User: Which surface of acyl-CoA-binding protein (ACBP) does this nanobody cover?

Target: MGLKEDFEEHAEKVKSLTKKPSDADLLILYGLFKQATVGPVNTDRPGMFSMKERAKWDAWKAVEAKSKEEAMNDYITKAKQLLEADAAAA

Starting nanobody: QVQLVESGGGLVQPGGSLRLSCAASGFTLSDYFMIWVRQAPGKGPEWIAYIFGSSVLYRDDSTKGRFTISRDNAKNTLYLQMTSLKPEDTALYYCARVDFDSMDIEYRGPGTQVTVSS

Co-folded model of the target and the binder:
């Protein structure tokens, strides 16, 4: 299975987690997903009245130095950790 | 098991100060969006401030000028420092854990009463 296909598979699998990830883990996944699919941040940081959108942008900004392939690999690694933890709790 | 317990409320004169504490257990406080909310008798709940990581957001400039939200990760405890208190600040103050996706309150504490009166 190729890297892109593996990445897409894990992005789909995390939707079926039975235990909701922490806010921190959701934002890690979000930032890596944006870096993997879009590349580095290409917008200005949202204003302070948009706390949710600022957190999402900051998570994306935090991984801007990663290549798309690195972001895909890191996403897969994080997704596997969450899926394994979810299965162990079941 | 998730638990939030507030303390530090009480009776204080106008112009006074109070520091509210919110002790969290069952989760790592810094991994979640946390909020302080107050509710006065006969009124709806009014959010005061959010915190996540190093970022904070206050309801408005008046709140920012008198109230400070902060966190001590080593103690897993959230704080609200209140100064220049006014009678209209009288309310039940509680902390809550917020679901990032919905921005709804997932868990809250029982609250600590703040009464500002002469």
């Amino acid at each position: 299975m190729g890297l892109k296909e593996d990445f897409e598979e894990h992005a789909e699998k995390v939707k079926s987690l039975t235990k909701k990830p922490s806010d921190a883990d959701l934002l890690i996944l979000y930032g890596l997903f944006k870096q993997a699919t879009v590349g580095p941040v290409n917008t200005d940081r949202p204003g302070m009245f948009s706390m949710k959108e600022r957190a999402k942008w900051d998570a994306w900004k935090a991984v801007e130095a990663k290549s798309k392939e690195e972001a895909m690999n890191d996403y897969i690694t994080k997704a596997k950790q969450l899926l394994e933890a979810d299965a162990a709790a079941a | 098991q998730v638990q939030l317990v507030e303390s530090g409320g009480g009776l204080v004169q106008p112009g006074g100060s109070l520091r509210l504490s919110c002790a969290a257990s069952g989760f790592t406080l810094s991994d979640y969006f946390m909020i302080w909310v107050r509710q006065a008798p006969g009124k709806g709940p009014e959010w005061i401030a959010y915190i996540f990581g190093s970022s904070v957001l206050y309801r408005d400039d008046s709140t920012k000028g008198r109230f400070t939200i902060s966190r001590d990760n080593a103690k897993n405890t959230l704080y609200l420092q209140m100064t220049s208190l006014k009678p209209e600040d009288t309310a039940l103050y509680y902390c809550a854990r917020v679901d990032f996706d919905s921005m709804d309150i997932e868990y809250r504490g029982p609250g600590t009463q703040v009464t500002v009166s002469s």

Reply: It covers two helical stretches and their adjoining loops, around target K20 to L27 and M48 to K56, where charged and hydrophobic side chains mingle. All structures and outcomes here are computed rather than measured, with each mutation's effect inferred from how a predicted interface is rated. Numbering is sequential along each chain and follows no antibody scheme. Each design is built on and compared with the reference, the best so far.

User: What does F52Y/D101L/M103D do to the starting nanobody?

Reply: It is predicted to be harmless, ranking about level, so the start remains the reference. Binder L101 gives up a salt bridge to target K20 and rests against target L26, while binder D103 gains a salt bridge to target K52. Binder Y52 keeps target L27 but leaves D23 and A24. These exchanges may cancel out.

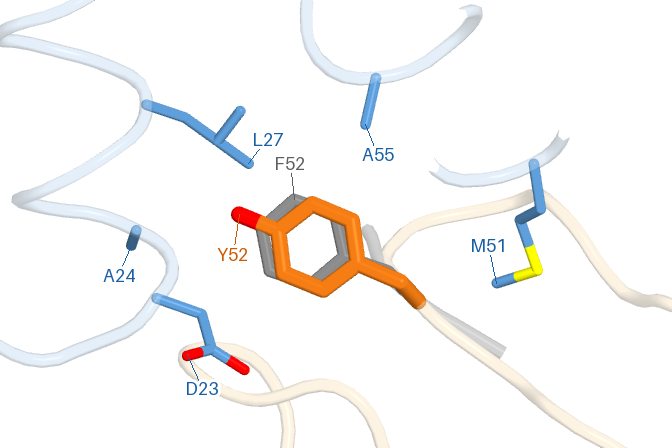
F52Y, with the old side chain gray, the new one orange, and target residues including D23, A24 and L27 blue. Only one of the repeated predictions is pictured each time, with dashes for its possible hydrogen bonds; the text follows the consensus of the predictions, so the two can differ.

User: What about D31G/F52Y?

Reply: The pair is predicted to be harmful. In the reference, binder D31 forms backbone hydrogen bonds with target D23 and A24, which a flexible glycine might loosen. That is only an inference, since the mutations come together and the variant has no reliable placement.

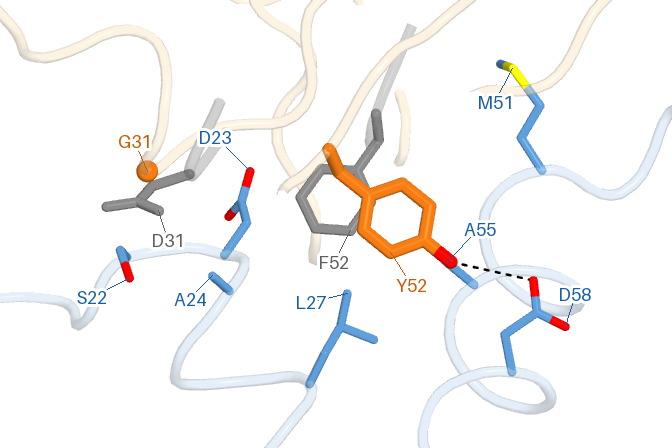
D31G/F52Y beside target D23, A24 and L27.

User: And S55E/F100D?

Reply: This is predicted to be very harmful, leaving the complex uncertain. Binder S55 only grazes the target, but F100 in CDR3 lies against target D23, L27, K52 and K56. Aspartate would remove that broad packing and bring negative charge near target D23.

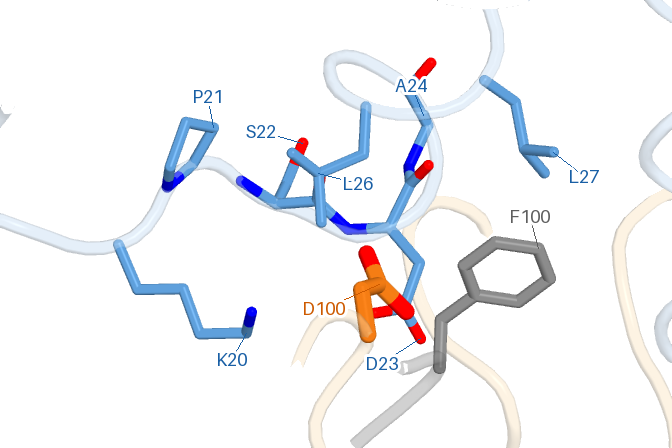
F100D laid onto the reference pose, near target K20, D23 and L27.

User: How does F100Q fare alone?

Reply: It too is predicted to be very harmful, and no dependable arrangement emerges. Glutamine is uncharged, so repulsion is not needed to spoil this site. Binder position 100 probably needs a hydrophobic side chain to cover target L27 and the nearby lysine stems.

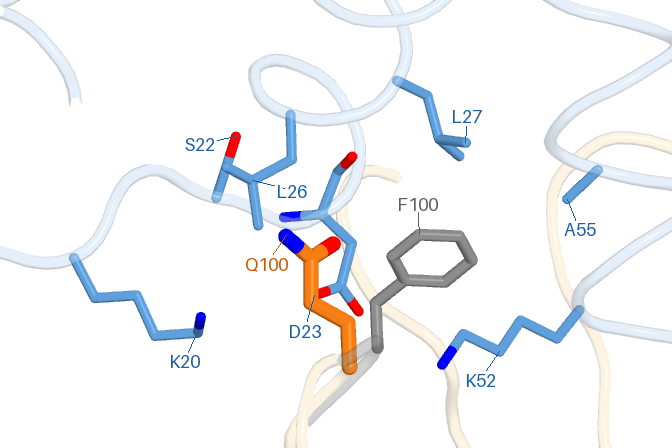
F100Q overlaid on the reference pose, among target D23, L27 and K52.

User: What happens with Y32R/F33V?

Reply: The prediction is strongly harmful. Binder Y32 normally leans on target S22 and D23, while binder F33 spans both helices, touching target D23, L27, M51 and A55. Valine may be too short for that, though the new contacts are unknown and arginine may share the blame.

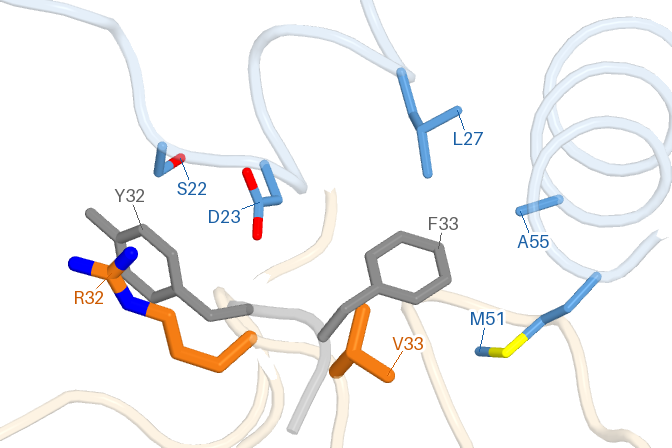
Y32R/F33V with target S22, D23, L27 and M51.

User: How about L57Y/V98D/D101L?

Reply: Together they are predicted to be very harmful. They replace the binder leucine touching target M48 and M51, put an acid near target D23, and remove the acid paired with target K20. Without a trustworthy structure, any of these could be responsible.

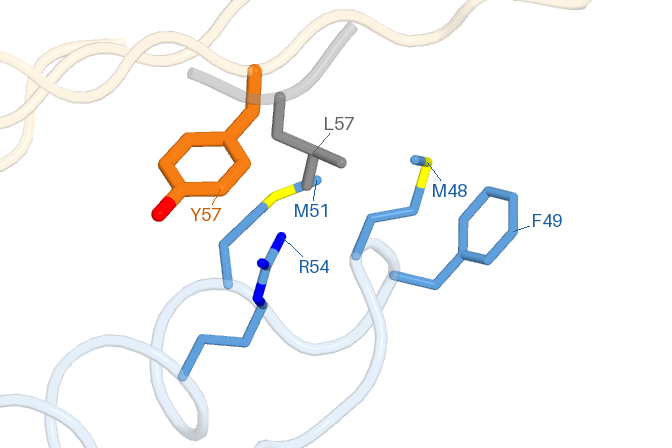
L57Y near target M48, F49 and M51.

User: What comes of Y32F/F33T/I51P?

Reply: A severely harmful effect is predicted, with no settled docking. Binder position 33 again loses its ring. Binder I51 has no steady target contact, but proline could distort the backbone leading into CDR2, so the cause remains open.

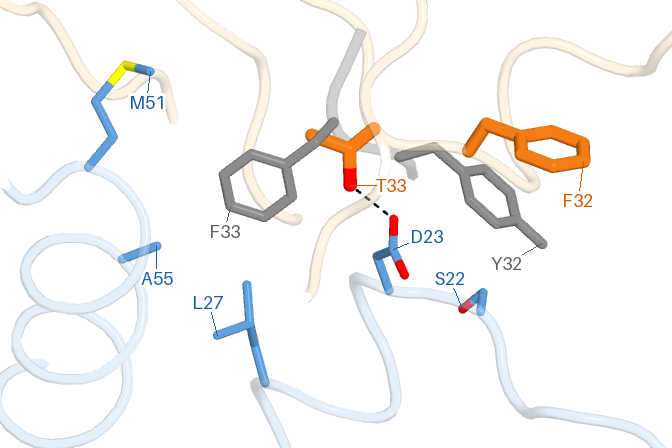
Y32F/F33T beside target S22, D23 and M51.

User: What does S55E do by itself?

Reply: It is predicted to be helpful, and this design becomes the reference. Where serine hardly reaches the target, binder E55 forms salt bridges with target R45 and R54, apparently outweighing the nearby negative charge of target D58. This also points to F100D as the trouble in S55E/F100D, showing how a damaging mutation can hide a useful one.

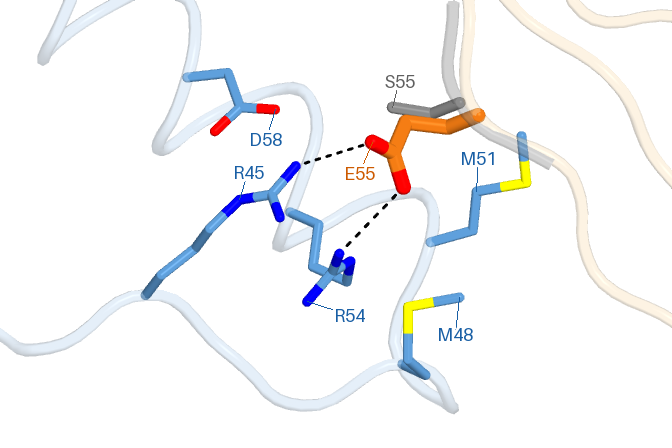
S55E with target R45, R54 and D58.

User: From there, what about E55Q/M103Q?

Reply: That pair is predicted to be harmful, and its placement is unclear. Glutamine has the length of binder E55 but lacks the charge for its salt bridges. Binder M103, which rests on target K52, also changes, so the loss cannot be assigned to charge alone.

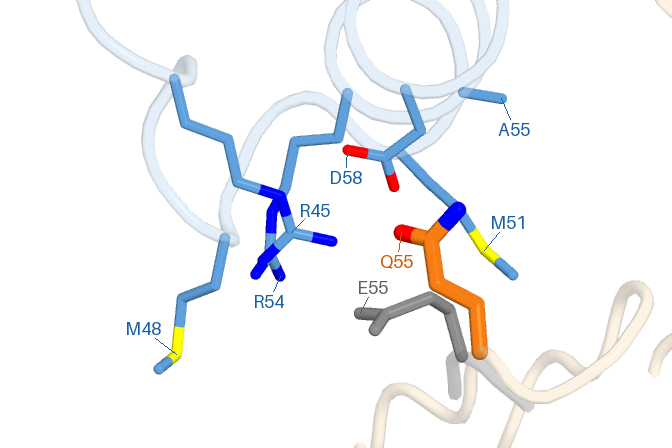
E55Q near target R45, R54 and D58.

User: And F52Y/F100L?

Reply: Predicted to be helpful, both mutations pass into the new reference. Binder L100 keeps hydrophobic contact with target L27 and adds L26, although it loses target K56 and the backbone hydrogen bond to K52. Binder Y52 retains target L27 but leaves D23, and binder E55 is no longer close to target D58. Neither mutation can be credited separately.

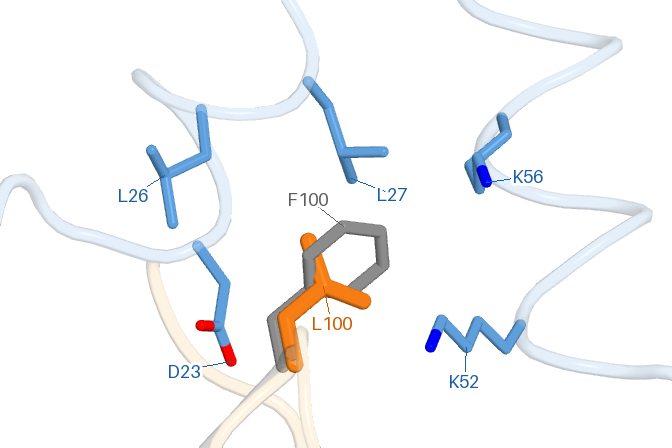
F100L among target L26, L27, K52 and K56.

User: How does Y32V/I51A/L57V do?

Reply: It is predicted to be very harmful. Every side chain shrinks, including binder Y32 against target S22 and D23, and binder L57 against target M48, F49 and M51. Lost packing is a plausible cause, but the variant's geometry is too uncertain to confirm it.

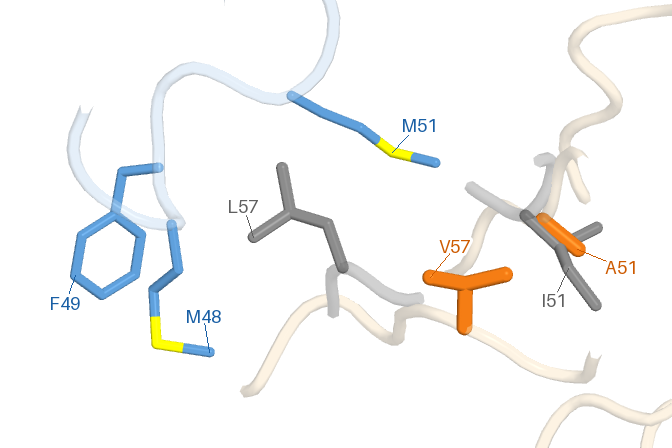
I51A/L57V laid onto the reference pose, by target M48, F49 and M51.

User: What about F33S/I51P/Y52H?

Reply: These are predicted to be highly harmful, yielding no credible complex. Serine removes the binder's ring between the helices, proline constrains its backbone, and histidine offers target L27 a smaller, more polar partner. Each could contribute.

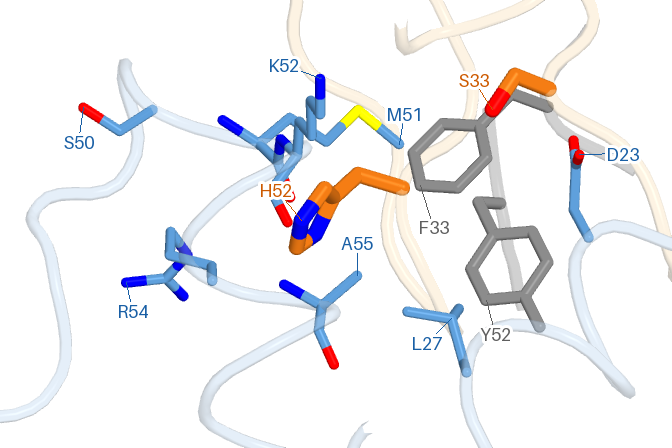
F33S/Y52H with target D23, L27, M51 and A55.

User: What is the effect of E55D/V98Q?

Reply: It is predicted to be very harmful. Yet binder D55 still pairs with target R45 and R54, now close to target D58, and binder Q98 only brushes the target. Around target K52, binder D101 and M103 lose contacts while D99 and S102 gain backbone hydrogen bonds. These shifts do not clearly explain so large a drop.

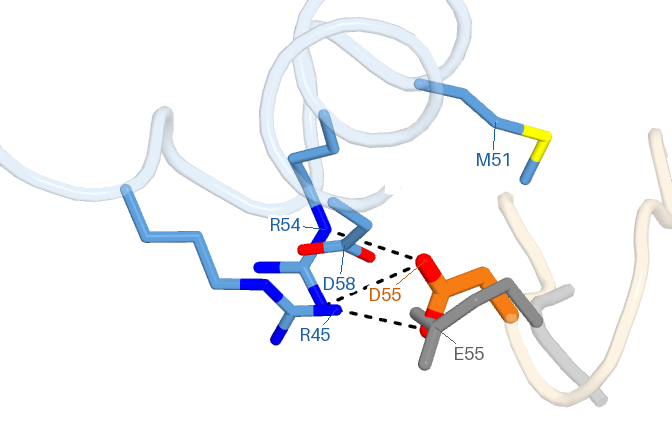
E55D beside target R45, R54 and D58.

User: And D31Y/Y50V/Y52H?

Reply: The set is predicted to be strongly harmful, and the new contacts cannot be read reliably. Bulky tyrosine at binder position 31 might crowd the close backbone approach to target D23 and A24. The other mutations replace the binder tyrosines covering target M51 and L27.

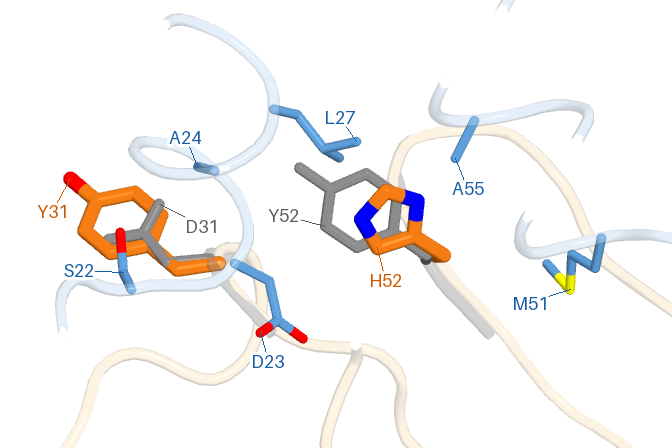
D31Y/Y52H near target D23, A24 and L27.

User: How does F33M/D99W compare?

Reply: This pair is predicted to be very harmful. Binder M33 keeps the backbone hydrogen bond to target D23, but its packing narrows to target M51. Binder W99 lies against target K20 where aspartate made a salt bridge. Thinner packing and the lost charge pair probably both matter.

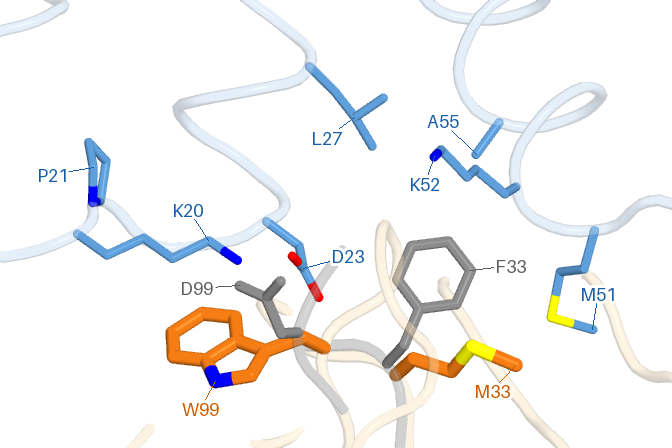
F33M/D99W with target K20, D23 and M51.

User: What about F33N alone?

Reply: Even alone, it is predicted to be severely harmful, with no convincing fit to the target. This isolates binder position 33: a small polar side chain apparently cannot replace the ring lying against target D23, M51, K52 and A55.

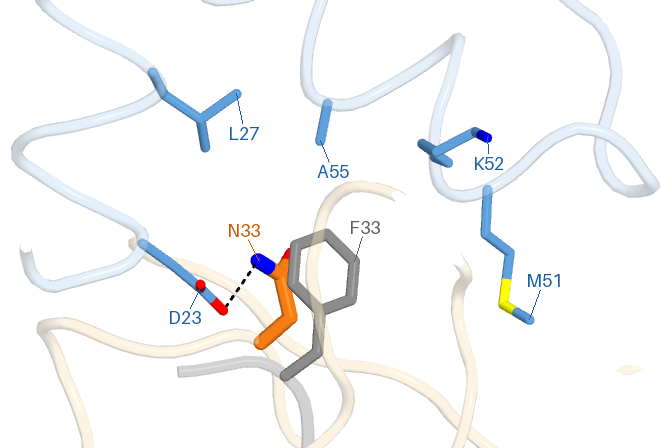
F33N among target D23, M51, K52 and A55.

User: What happens with F33V/L100Y/M103D?

Reply: The combination is predicted to be very harmful, and its orientation is unresolved. Losing binder F33 may be enough to explain that, so it says little about tyrosine at binder position 100 or aspartate at 103.

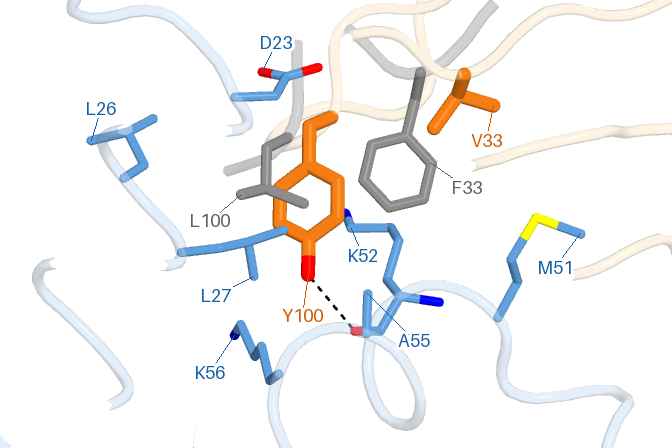
F33V/L100Y beside target D23, L27, M51 and K52.

User: And D31T/V98L/L100F?

Reply: This is predicted to be helpful and becomes the reference. Restored binder F100 regains target K56 and the backbone hydrogen bond to K52 while keeping L26. Binder T31 preserves the backbone bonds to target D23 and A24, and binder L98 only skims target D23. Elsewhere, binder Y52 gains target A55 and binder L57 loses target M51. The broader packing at position 100 may help, but the gain belongs to the three mutations together.

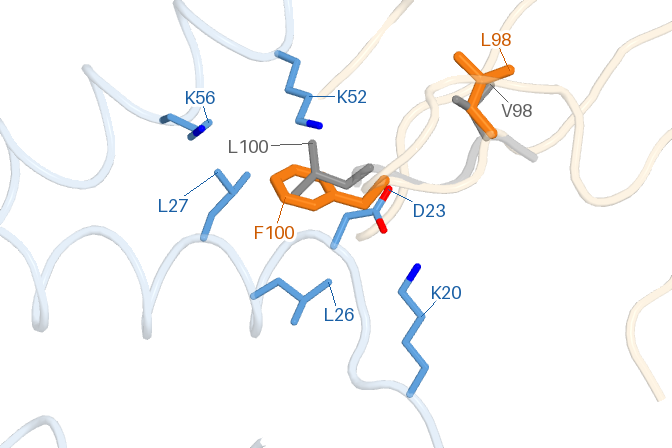
V98L/L100F with target D23, L26, K52 and K56.

User: Which design is best overall?

Reply: That one, which carries D31T/F52Y/S55E/V98L relative to the start. It ranks far above the starting nanobody, and its predicted interface is moderately confident.

Final sequence: QVQLVESGGGLVQPGGSLRLSCAASGFTLSTYFMIWVRQAPGKGPEWIAYIYGSEVLYRDDSTKGRFTISRDNAKNTLYLQMTSLKPEDTALYYCARLDFDSMDIEYRGPGTQVTVSS

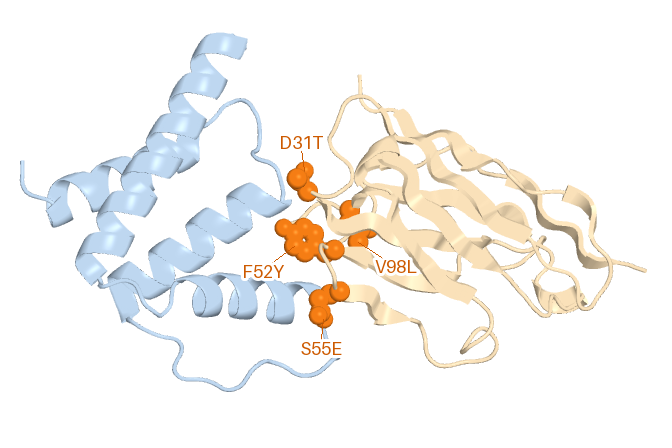
The whole final complex, with the target pale blue, the binder pale orange, and side chains that differ from the start as orange spheres.

User: So what does this target want from a binder?

Reply: The predictions favor a hydrophobic center flanked by acids. At the center, they favor phenylalanine at binder position 33, where every design with a replacement ranks far lower. Binder position 100 suits phenylalanine or leucine, covering target L26, L27 and K52.

At the edges, they favor glutamate at binder position 55 facing target R45 and R54, the only gain traced to a single mutation. The best design also keeps binder D99 and D101 paired with target K20. Aspartate or threonine at binder position 31 supports backbone bonds to target D23 and A24, while binder Y32, Y50 and Y52 supply aromatic packing.

The predictions argue against small or polar residues at binder position 33 and against aspartate or glutamine at 100. More tentatively, because these mutations come in groups, they disfavor shortening or neutralizing binder E55, glycine or tyrosine at 31, proline at 51, histidine at 52, and polar side chains at 98.